Editing a minibinder against Arabidopsis bifunctional nuclease 2

The target is the BFN domain of bifunctional nuclease 2 from Arabidopsis thaliana.

Target sequence: CVHNNPQGGNLPNYAPHSAIVLKMEDGTGLLLPIIVLEMPSVLLMAAMTNVQIARPTMYQVVKDMVDKMGYEVRLVRVTTRVHEAYFAELYLSKVGDKSDCVSFDLRPSDAINIAVRCKVPIQVNKYLAYSDGMRV

Starting minibinder: NYLKIRIYFFFLSAKPKSKKEIIRLIIKGFKASLKEKKKKGEKEKNYVTTYIDPETGNKVTVYSFEYEGA

This is the structural model for those sequences.
């Protein structure tokens, strides 16, 4: 697989805050809270509730471009945390040839948005869940 | 090495003072969401819960959604 890993910059924490909480379904009940920008959170909610948006979102554009290039989204993984930022990977493979695969570095909120629209698995690295996860 | 997940969404009405406060409010909102789930039963897959933190006045809106792709 080909991996593309750009680094993120500093984000202000002065705007109203949104979070996505991923609950592990492995029996532990661990919660991984990820602080996210409001617009990705609102767009993810729209995708989850099937709210129609008149113009294509950039997430839909990404899906369409992947499809037109003869690739498909396979899965998303929340992989690690570097300092205060969580990282995710979007995995693609060629239609008809799963050995031809590439990955892209994305914010978890963007990766999850794409995964939900493509109806593919979302996974969390086990060691990340255990290191950062919280019990309630 | 990878785990299946369920997704919860949190919206805060005011800017918290710190990341620690954000996490505290998320946990409190999640606990309120669990109470709402018990009241609605297992048949209700999607619901909205509001928690107002008495210490800060911050409103935490929690949307609970099921996702089958994990």
């Amino acid at each position: 697989c080909v991996h593309n890993n750009p680094q993120g910059g500093n984000l202000p924490n002065y705007a109203p805050h949104s979070a996505i909480v991923l609950k592990m379904e492995d029996g532990t009940g661990l919660l991984l809270p990820i602080i996210v920008l409001e617009m990705p959170s609102v767009l993810l909610m729209a995708a989850m509730t099937n709210v129609q948006i008149a113009r294509p979102t950039m997430y839909q554009v990404v899906k369409d471009m992947v499809d037109k290039m003869g690739y498909e989204v396979r899965l998303v993984r929340v992989t690690t945390r570097v300092h205060e930022a969580y990282f995710a990977e979007l995995y693609l493979s060629k239609v008809g040839d799963k050995s031809d695969c590439v990955s892209f570095d994305l914010r978890p909120s963007d990766a999850i948005n794409i995964a939900v629209r493509c109806k593919v698995p979302i996974q969390v690295n086990k060691y990340l869940a255990y290191s950062d996860g919280m019990r309630v | 090495n990878y785990l299946k997940i369920r997704i919860y969404f949190f919206f805060l009405s005011a800017k918290p003072k710190s990341k620690k406060e954000i996490i505290r409010l998320i946990i409190k909102g999640f606990k309120a969401s669990l109470k709402e789930k018990k009241k609605k039963g297992e048949k209700e897959k999607n619901y909205v819960t509001t928690y107002i933190d008495p210490e800060t006045g911050n409103k935490v809106t929690v949307y609970s959604f099921e996702y089958e792709g994990a």

All structures and outcomes here are computed predictions, and none has been checked by experiment.

Does F11L help, hurt, or make no difference? It is predicted to be neutral. On the binder's first strand, F11 lies against target residues S18, S41, V42 and M45, while the smaller leucine trades these for target P16. The aromatic ring seems dispensable here, but with nothing gained, the parent sequence (the best design so far) stays the same.

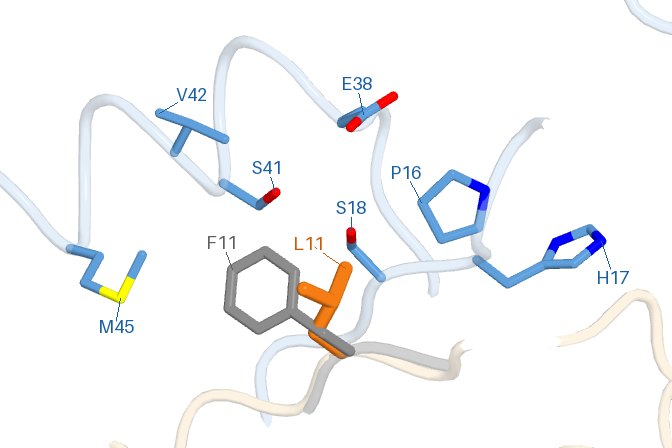
F11L near target P16, S18, S41, V42 and M45, with the old side chain gray, the new one orange and target residues blue. Here and below, any dashes link polar atoms that lie close in one sampled model; some don't hold up in repeat predictions, and the text doesn't count them.

Does binding drop with F65Q? No, it holds steady in the model. On the third strand, glutamine keeps the phenylalanine's contacts with M45 and T49 of a target helix but gives up M48. Its methylene groups may supply enough packing despite the polar tip. The parent sequence keeps F65.

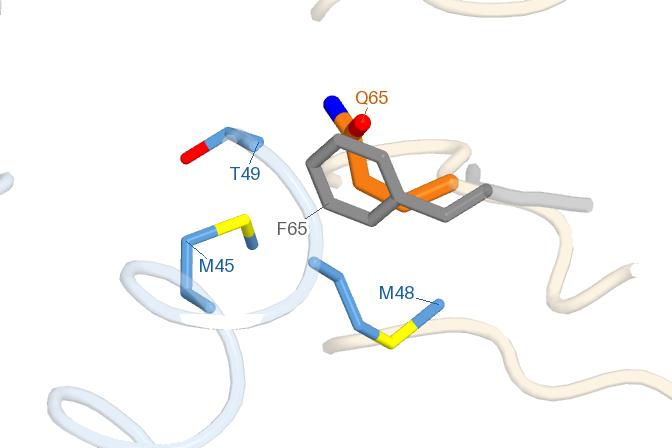
F65Q beside target M45, M48 and T49.

Suppose I5V is introduced: what happens to binding? Little change is predicted. Valine is one carbon smaller, yet from the first strand it reaches the same target residues, L22, K23, M24, I122 and V124. Both side chains are branched and suit a strand, which may explain the tie. I5 stays.

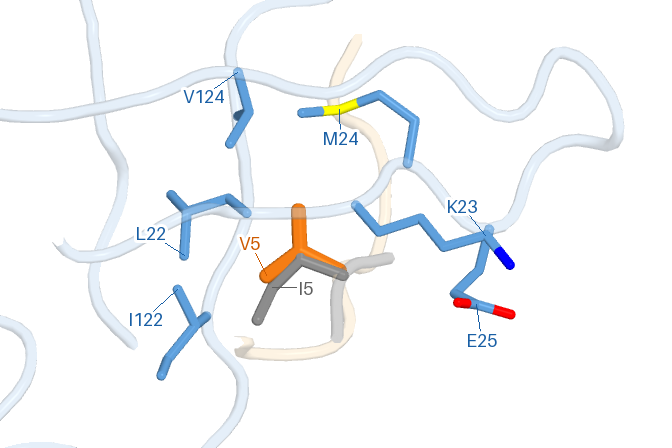
I5V among target L22, K23, M24, I122 and V124.

Would swapping the parent sequence for the L12F variant improve the binder? Yes, a predicted improvement. At the end of the first strand, phenylalanine keeps leucine's backbone hydrogen bond and packing with target H17, and also reaches target S18. The broader ring plausibly covers more of the target's strand edge. L12F is carried forward.

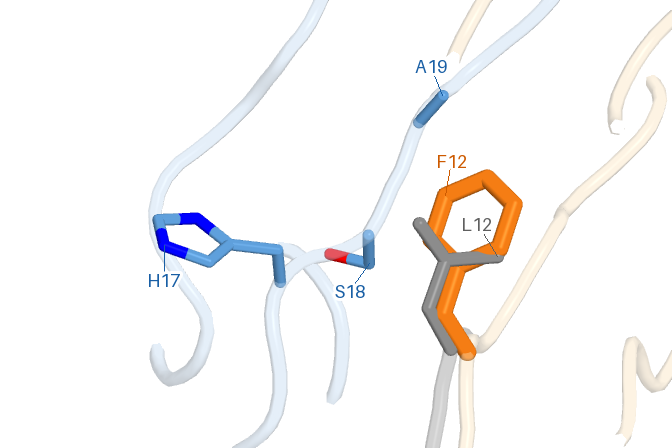
L12F beside target H17, S18 and A19.

Is it true that F12T/K19W/K31I would impair recognition of the target? True, modelled recognition suffers. T12 keeps the backbone bond to target H17 but no longer reaches S18. In the binder's helix, I31 loses lysine's contact with target V136, and W19 exchanges a salt bridge to target E84 for packing and hydrogen bonds around target Q7, G8 and G9. Removing the helpful F12 ring is a reasonable suspect, though the edits cannot be separated. All three are dropped.

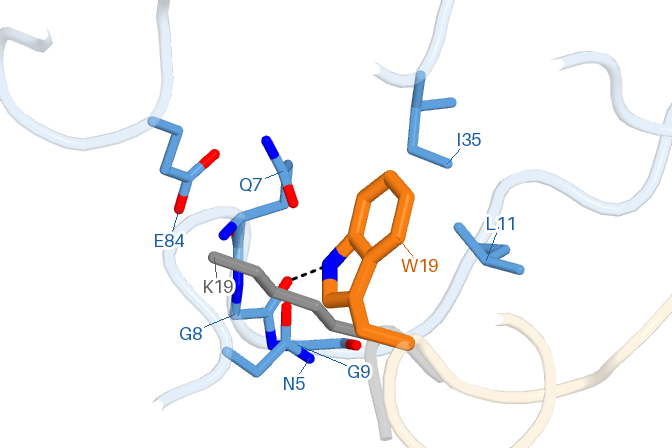
K19W with target N5, Q7, G8, G9, L11, I35 and E84.

Up, down, or flat: where does F30I send binding? Up, in the prediction. On the binder's helix, isoleucine touches target L31 and V136 just as phenylalanine does, and binder Y8 gains packing against target V21. A compact hydrophobic side chain may let its neighbors settle better. F30I joins the parent sequence.

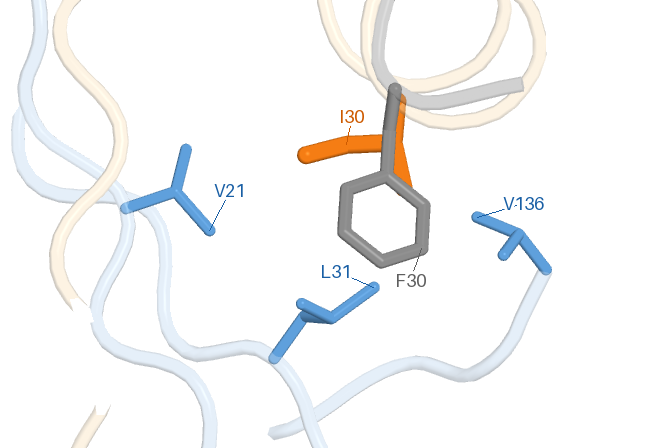
F30I beside target V21, L31 and V136.

Is Y67I helpful, harmful, or neutral? Neutral, by the model's estimate. From the third strand, tyrosine meets target M48, V116 and I122 and hydrogen bonds to the backbone of A115 and V120. Isoleucine retains only I122. New contacts elsewhere, such as binder I7 with target I20, may compensate. Y67 stays.

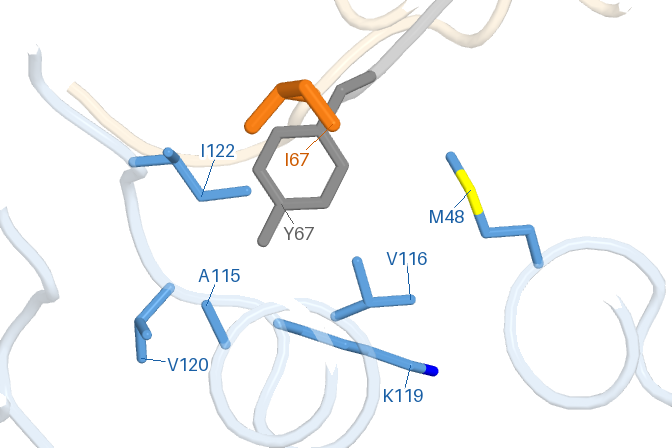
Y67I among target M48, A115, V116, V120 and I122.

Consider A14K/L34E/A70N: does binding fall? No, predicted binding climbs. In the binder's helix, L34 only grazes target V136, whereas E34 forms a salt bridge with target K23. Loop residue 14 goes from brushing target H17 to having no steady partner, and the terminal N70 keeps alanine's backbone bond to target K119 while losing V120. The charge pair is an appealing explanation, but this trial does not isolate it. All three edits are carried forward.

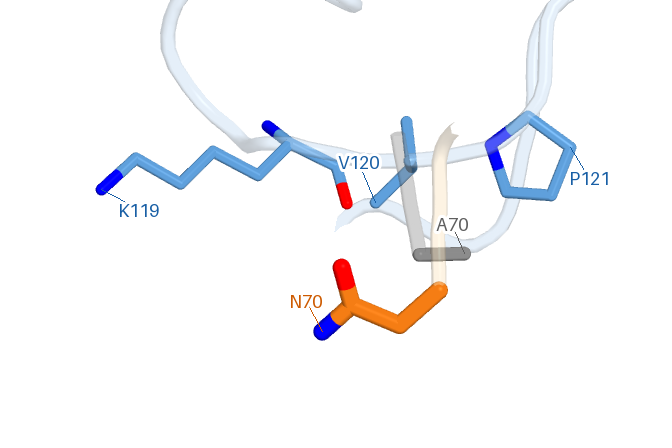
A70N beside target K119, V120 and P121.

What would happen if I5V were made in this new parent sequence? Binding is expected to weaken. Here I5 touches only target I122, while valine also meets L22, K23, M24 and V124. Nearby, however, binder I7 loses target L22 and M48, which may outweigh those gains. The edit is dropped, and it shows that a neutral result need not transfer between backgrounds.

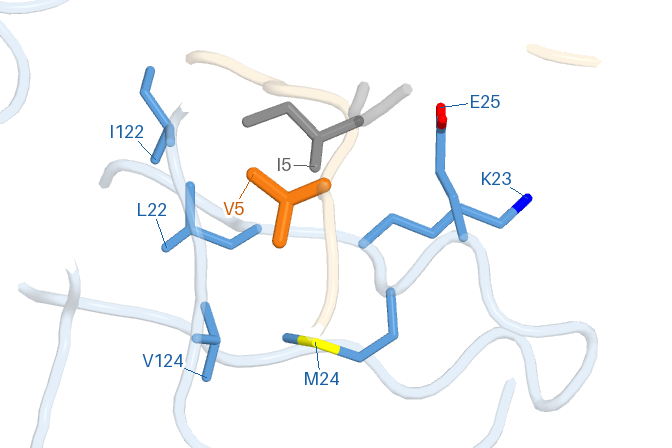
I5V with target L22, K23, M24, E25, I122 and V124.

Would the K4N variant improve on the parent sequence? No, it is a large predicted setback. At the start of the first strand, both residues rest against target E25 and share a backbone hydrogen bond with it. Losing a positive charge beside that glutamate may matter, as may the packing lost by binder I7, Y8 and F11. The unchanged local contacts do not explain so steep a fall. K4 stays.

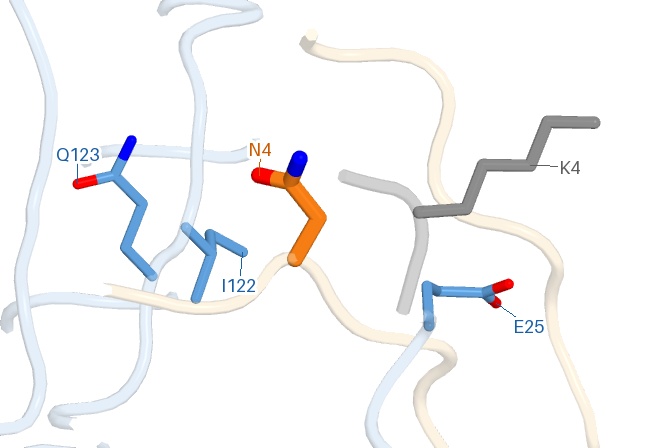
K4N near target E25, I122 and Q123, with the old binder overlaid on the new pose.

L3S would impair recognition: true or false? False, computed recognition stays steady. In this background, neither leucine nor serine in the binder's N-terminal loop has a lasting target contact, so there is probably little to lose. The edit is not kept.

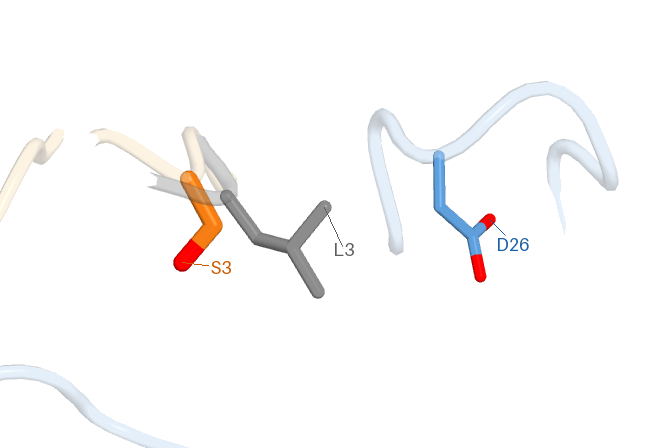
L3S near target D26.

Does binding go up, go down, or stay flat with F9W/F65M/Y67V? Flat in the model, although the binder shifts position. On the first strand, W9 keeps target L44, M45 and M48, trades I20 for S18, and hydrogen bonds to S41. Binder M65 exchanges target M45 and T49 for V116, and V67 loses tyrosine's hydrogen bonds while touching target P121 and I122. Gains and losses may cancel, and the parent sequence stands.

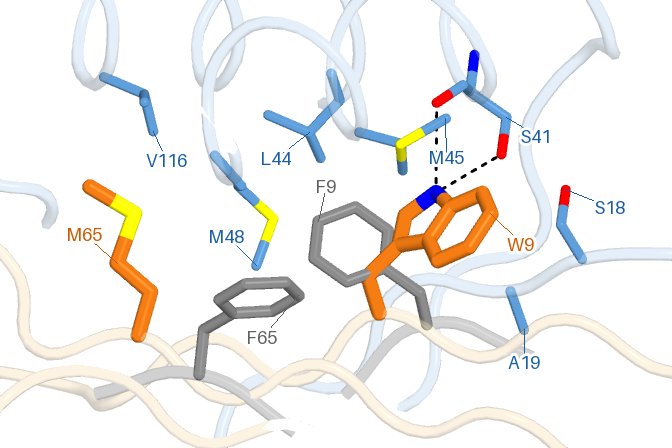
F9W/F65M among target S18, S41, L44, M45, M48 and V116.

Does Y8T/K15F/E34D help, hurt, or do neither? It hurts predicted binding. On the first strand, T8 keeps the backbone bond to target V21 but loses tyrosine's packing with V21, K23 and L31. The shorter D34 loses the salt bridge to target K23, while F15, in a loop, gains contacts with target P12 and H17. Either loss could contribute, as could the new ring, and none of the edits is kept.

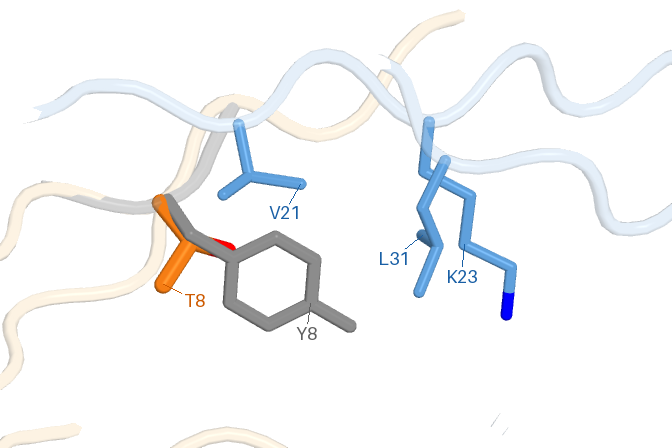
Y8T beside target V21, K23 and L31.

With N70F, does binding decline? Yes, it is predicted to drop. The binder's last residue gives up its backbone hydrogen bond with target K119 and now only skims it. The likely cost is a large hydrophobic ring with little to bury itself against. N70 stays.

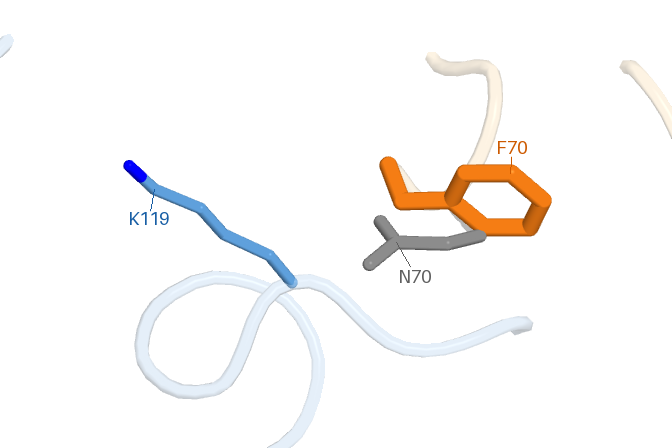
N70F beside target K119.

Suppose the binder carries Y2I: how does binding respond? Hardly at all, according to the model. Tyrosine makes only glancing contact with target P121, while isoleucine settles against target M24 and D26. This end of the binder may be too mobile for such contacts to count for much. The edit is set aside.

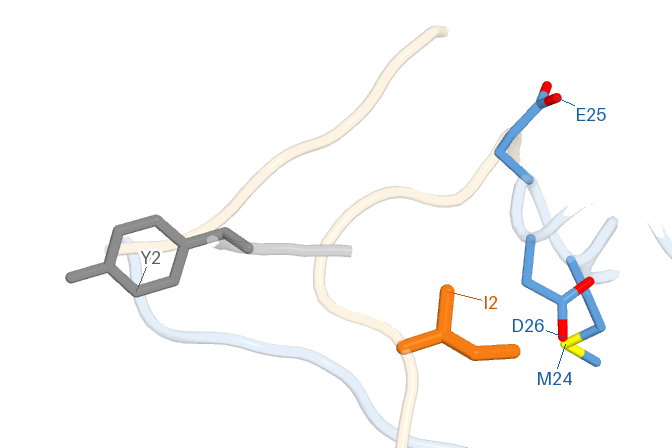
Y2I near target M24, E25 and D26, with the old binder overlaid on the new pose.

Would replacing the parent sequence with the Y8I variant be a step forward? No, the prediction is a lateral move, so Y8 stays. Like threonine, isoleucine keeps the backbone bond to target V21 and loses the packing with V21, K23 and L31. That suggests lost packing at this position is not enough to explain the Y8T/K15F/E34D result.

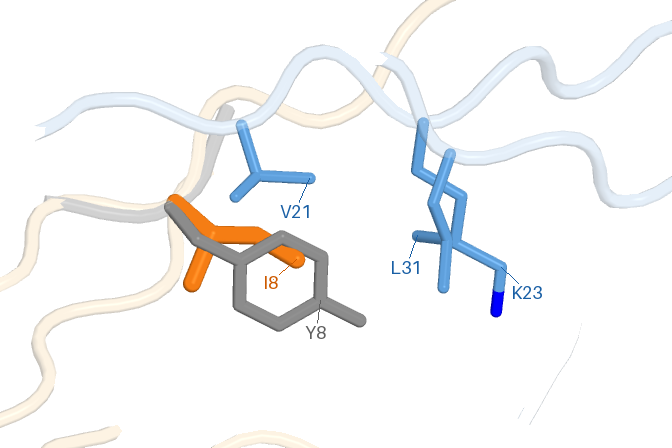
Y8I beside target V21, K23 and L31.

Is it fair to say that F9I would impair recognition? No, recognition is predicted to improve. Isoleucine keeps target L44 and M45, releases I20 and M48, and picks up S41. Further along the strand, binder F10 and F12 gain hydrogen bonds from their backbones to target S18 and H17, respectively. A smaller, strand-favoring side chain may let the two chains pair more closely. F9I is carried forward.

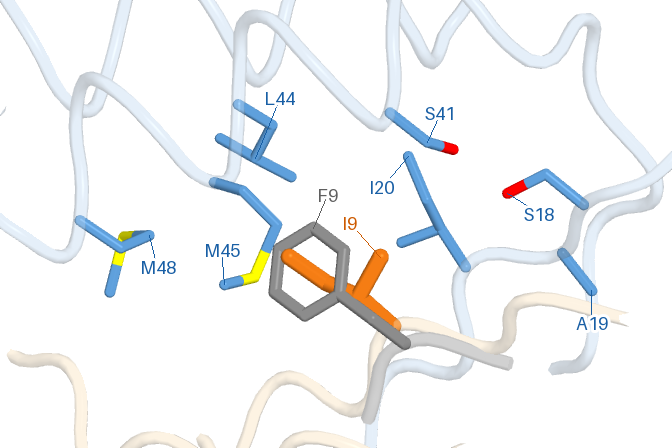
F9I among target I20, S41, L44, M45 and M48.

Up, down, or flat for N1T/F11Q/F65I? Modelled binding goes down. F11 lies against target E38, S41, V42 and M45, whereas Q11 merely brushes H17 and V42. Binder I65 loses target T49, and position 1 has little contact either way. Since leucine is tolerated at position 11 in the starting design, the polar glutamine is a plausible but unproven cause. The edits are dropped.

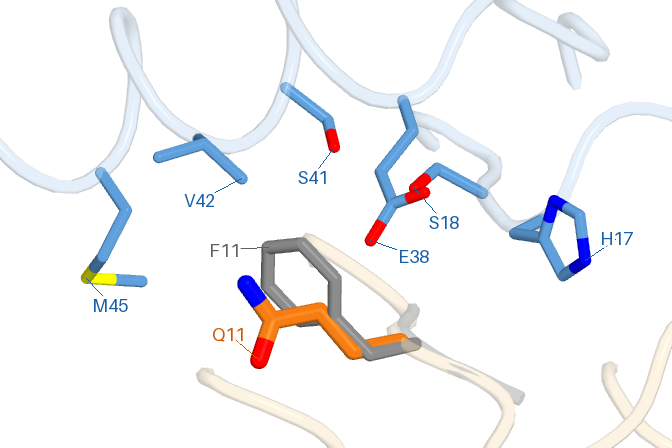
F11Q with target H17, E38, S41, V42 and M45.

How does Y67I rate in the current parent sequence: helpful, harmful, or neutral? It is again predicted to be neutral. Isoleucine touches only target M48, giving up the hydrogen bonds to A115 and V120 and the packing with V116, V120 and I122. Tyrosine's contacts apparently matter less than they seem to, or are made up elsewhere. The parent sequence is unchanged.

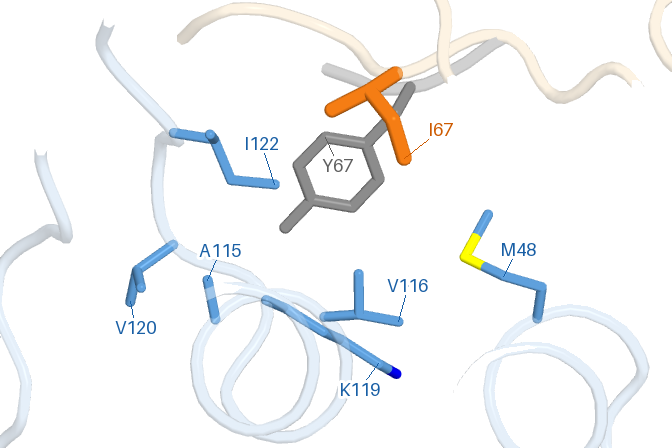
Y67I with target M48, A115, V116, V120 and I122.

The best design overall carries F9I/L12F/A14K/F30I/L34E/A70N, and it is predicted to be far better than the starting minibinder.

Final sequence: NYLKIRIYIFFFSKKPKSKKEIIRLIIKGIKASEKEKKKKGEKEKNYVTTYIDPETGNKVTVYSFEYEGN

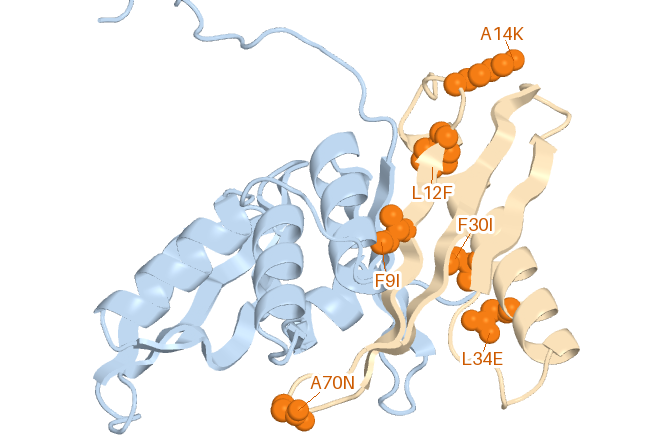
The final complex, with the target pale blue, the binder pale orange and side chains that differ from the start as orange spheres.

The predictions favor a binder whose first strand, positions 4 to 12, pairs its backbone with the target from E25 back to H17. Along that strand they prefer lysine at 4 beside target E25, isoleucine at 5, isoleucine at 9 against target L44 and M45, probably a hydrophobic residue at 11, and phenylalanine at 12 over target H17 and S18.

On the binder's helix, they favor isoleucine at 30 against target L31 and V136. Glutamate at 34, long enough to reach target K23, also looks useful, although it is only ever changed alongside other positions. Binder F65 and Y67 cover the target around M45 and V116, but these positions accept some substitution, as do 2, 3 and 8.

The modelled results argue most strongly against asparagine at 4. They also discourage valine at 5 in the improved background, phenylalanine at the C-terminus and, less certainly, polar residues at 11 and 12 or aspartate at 34.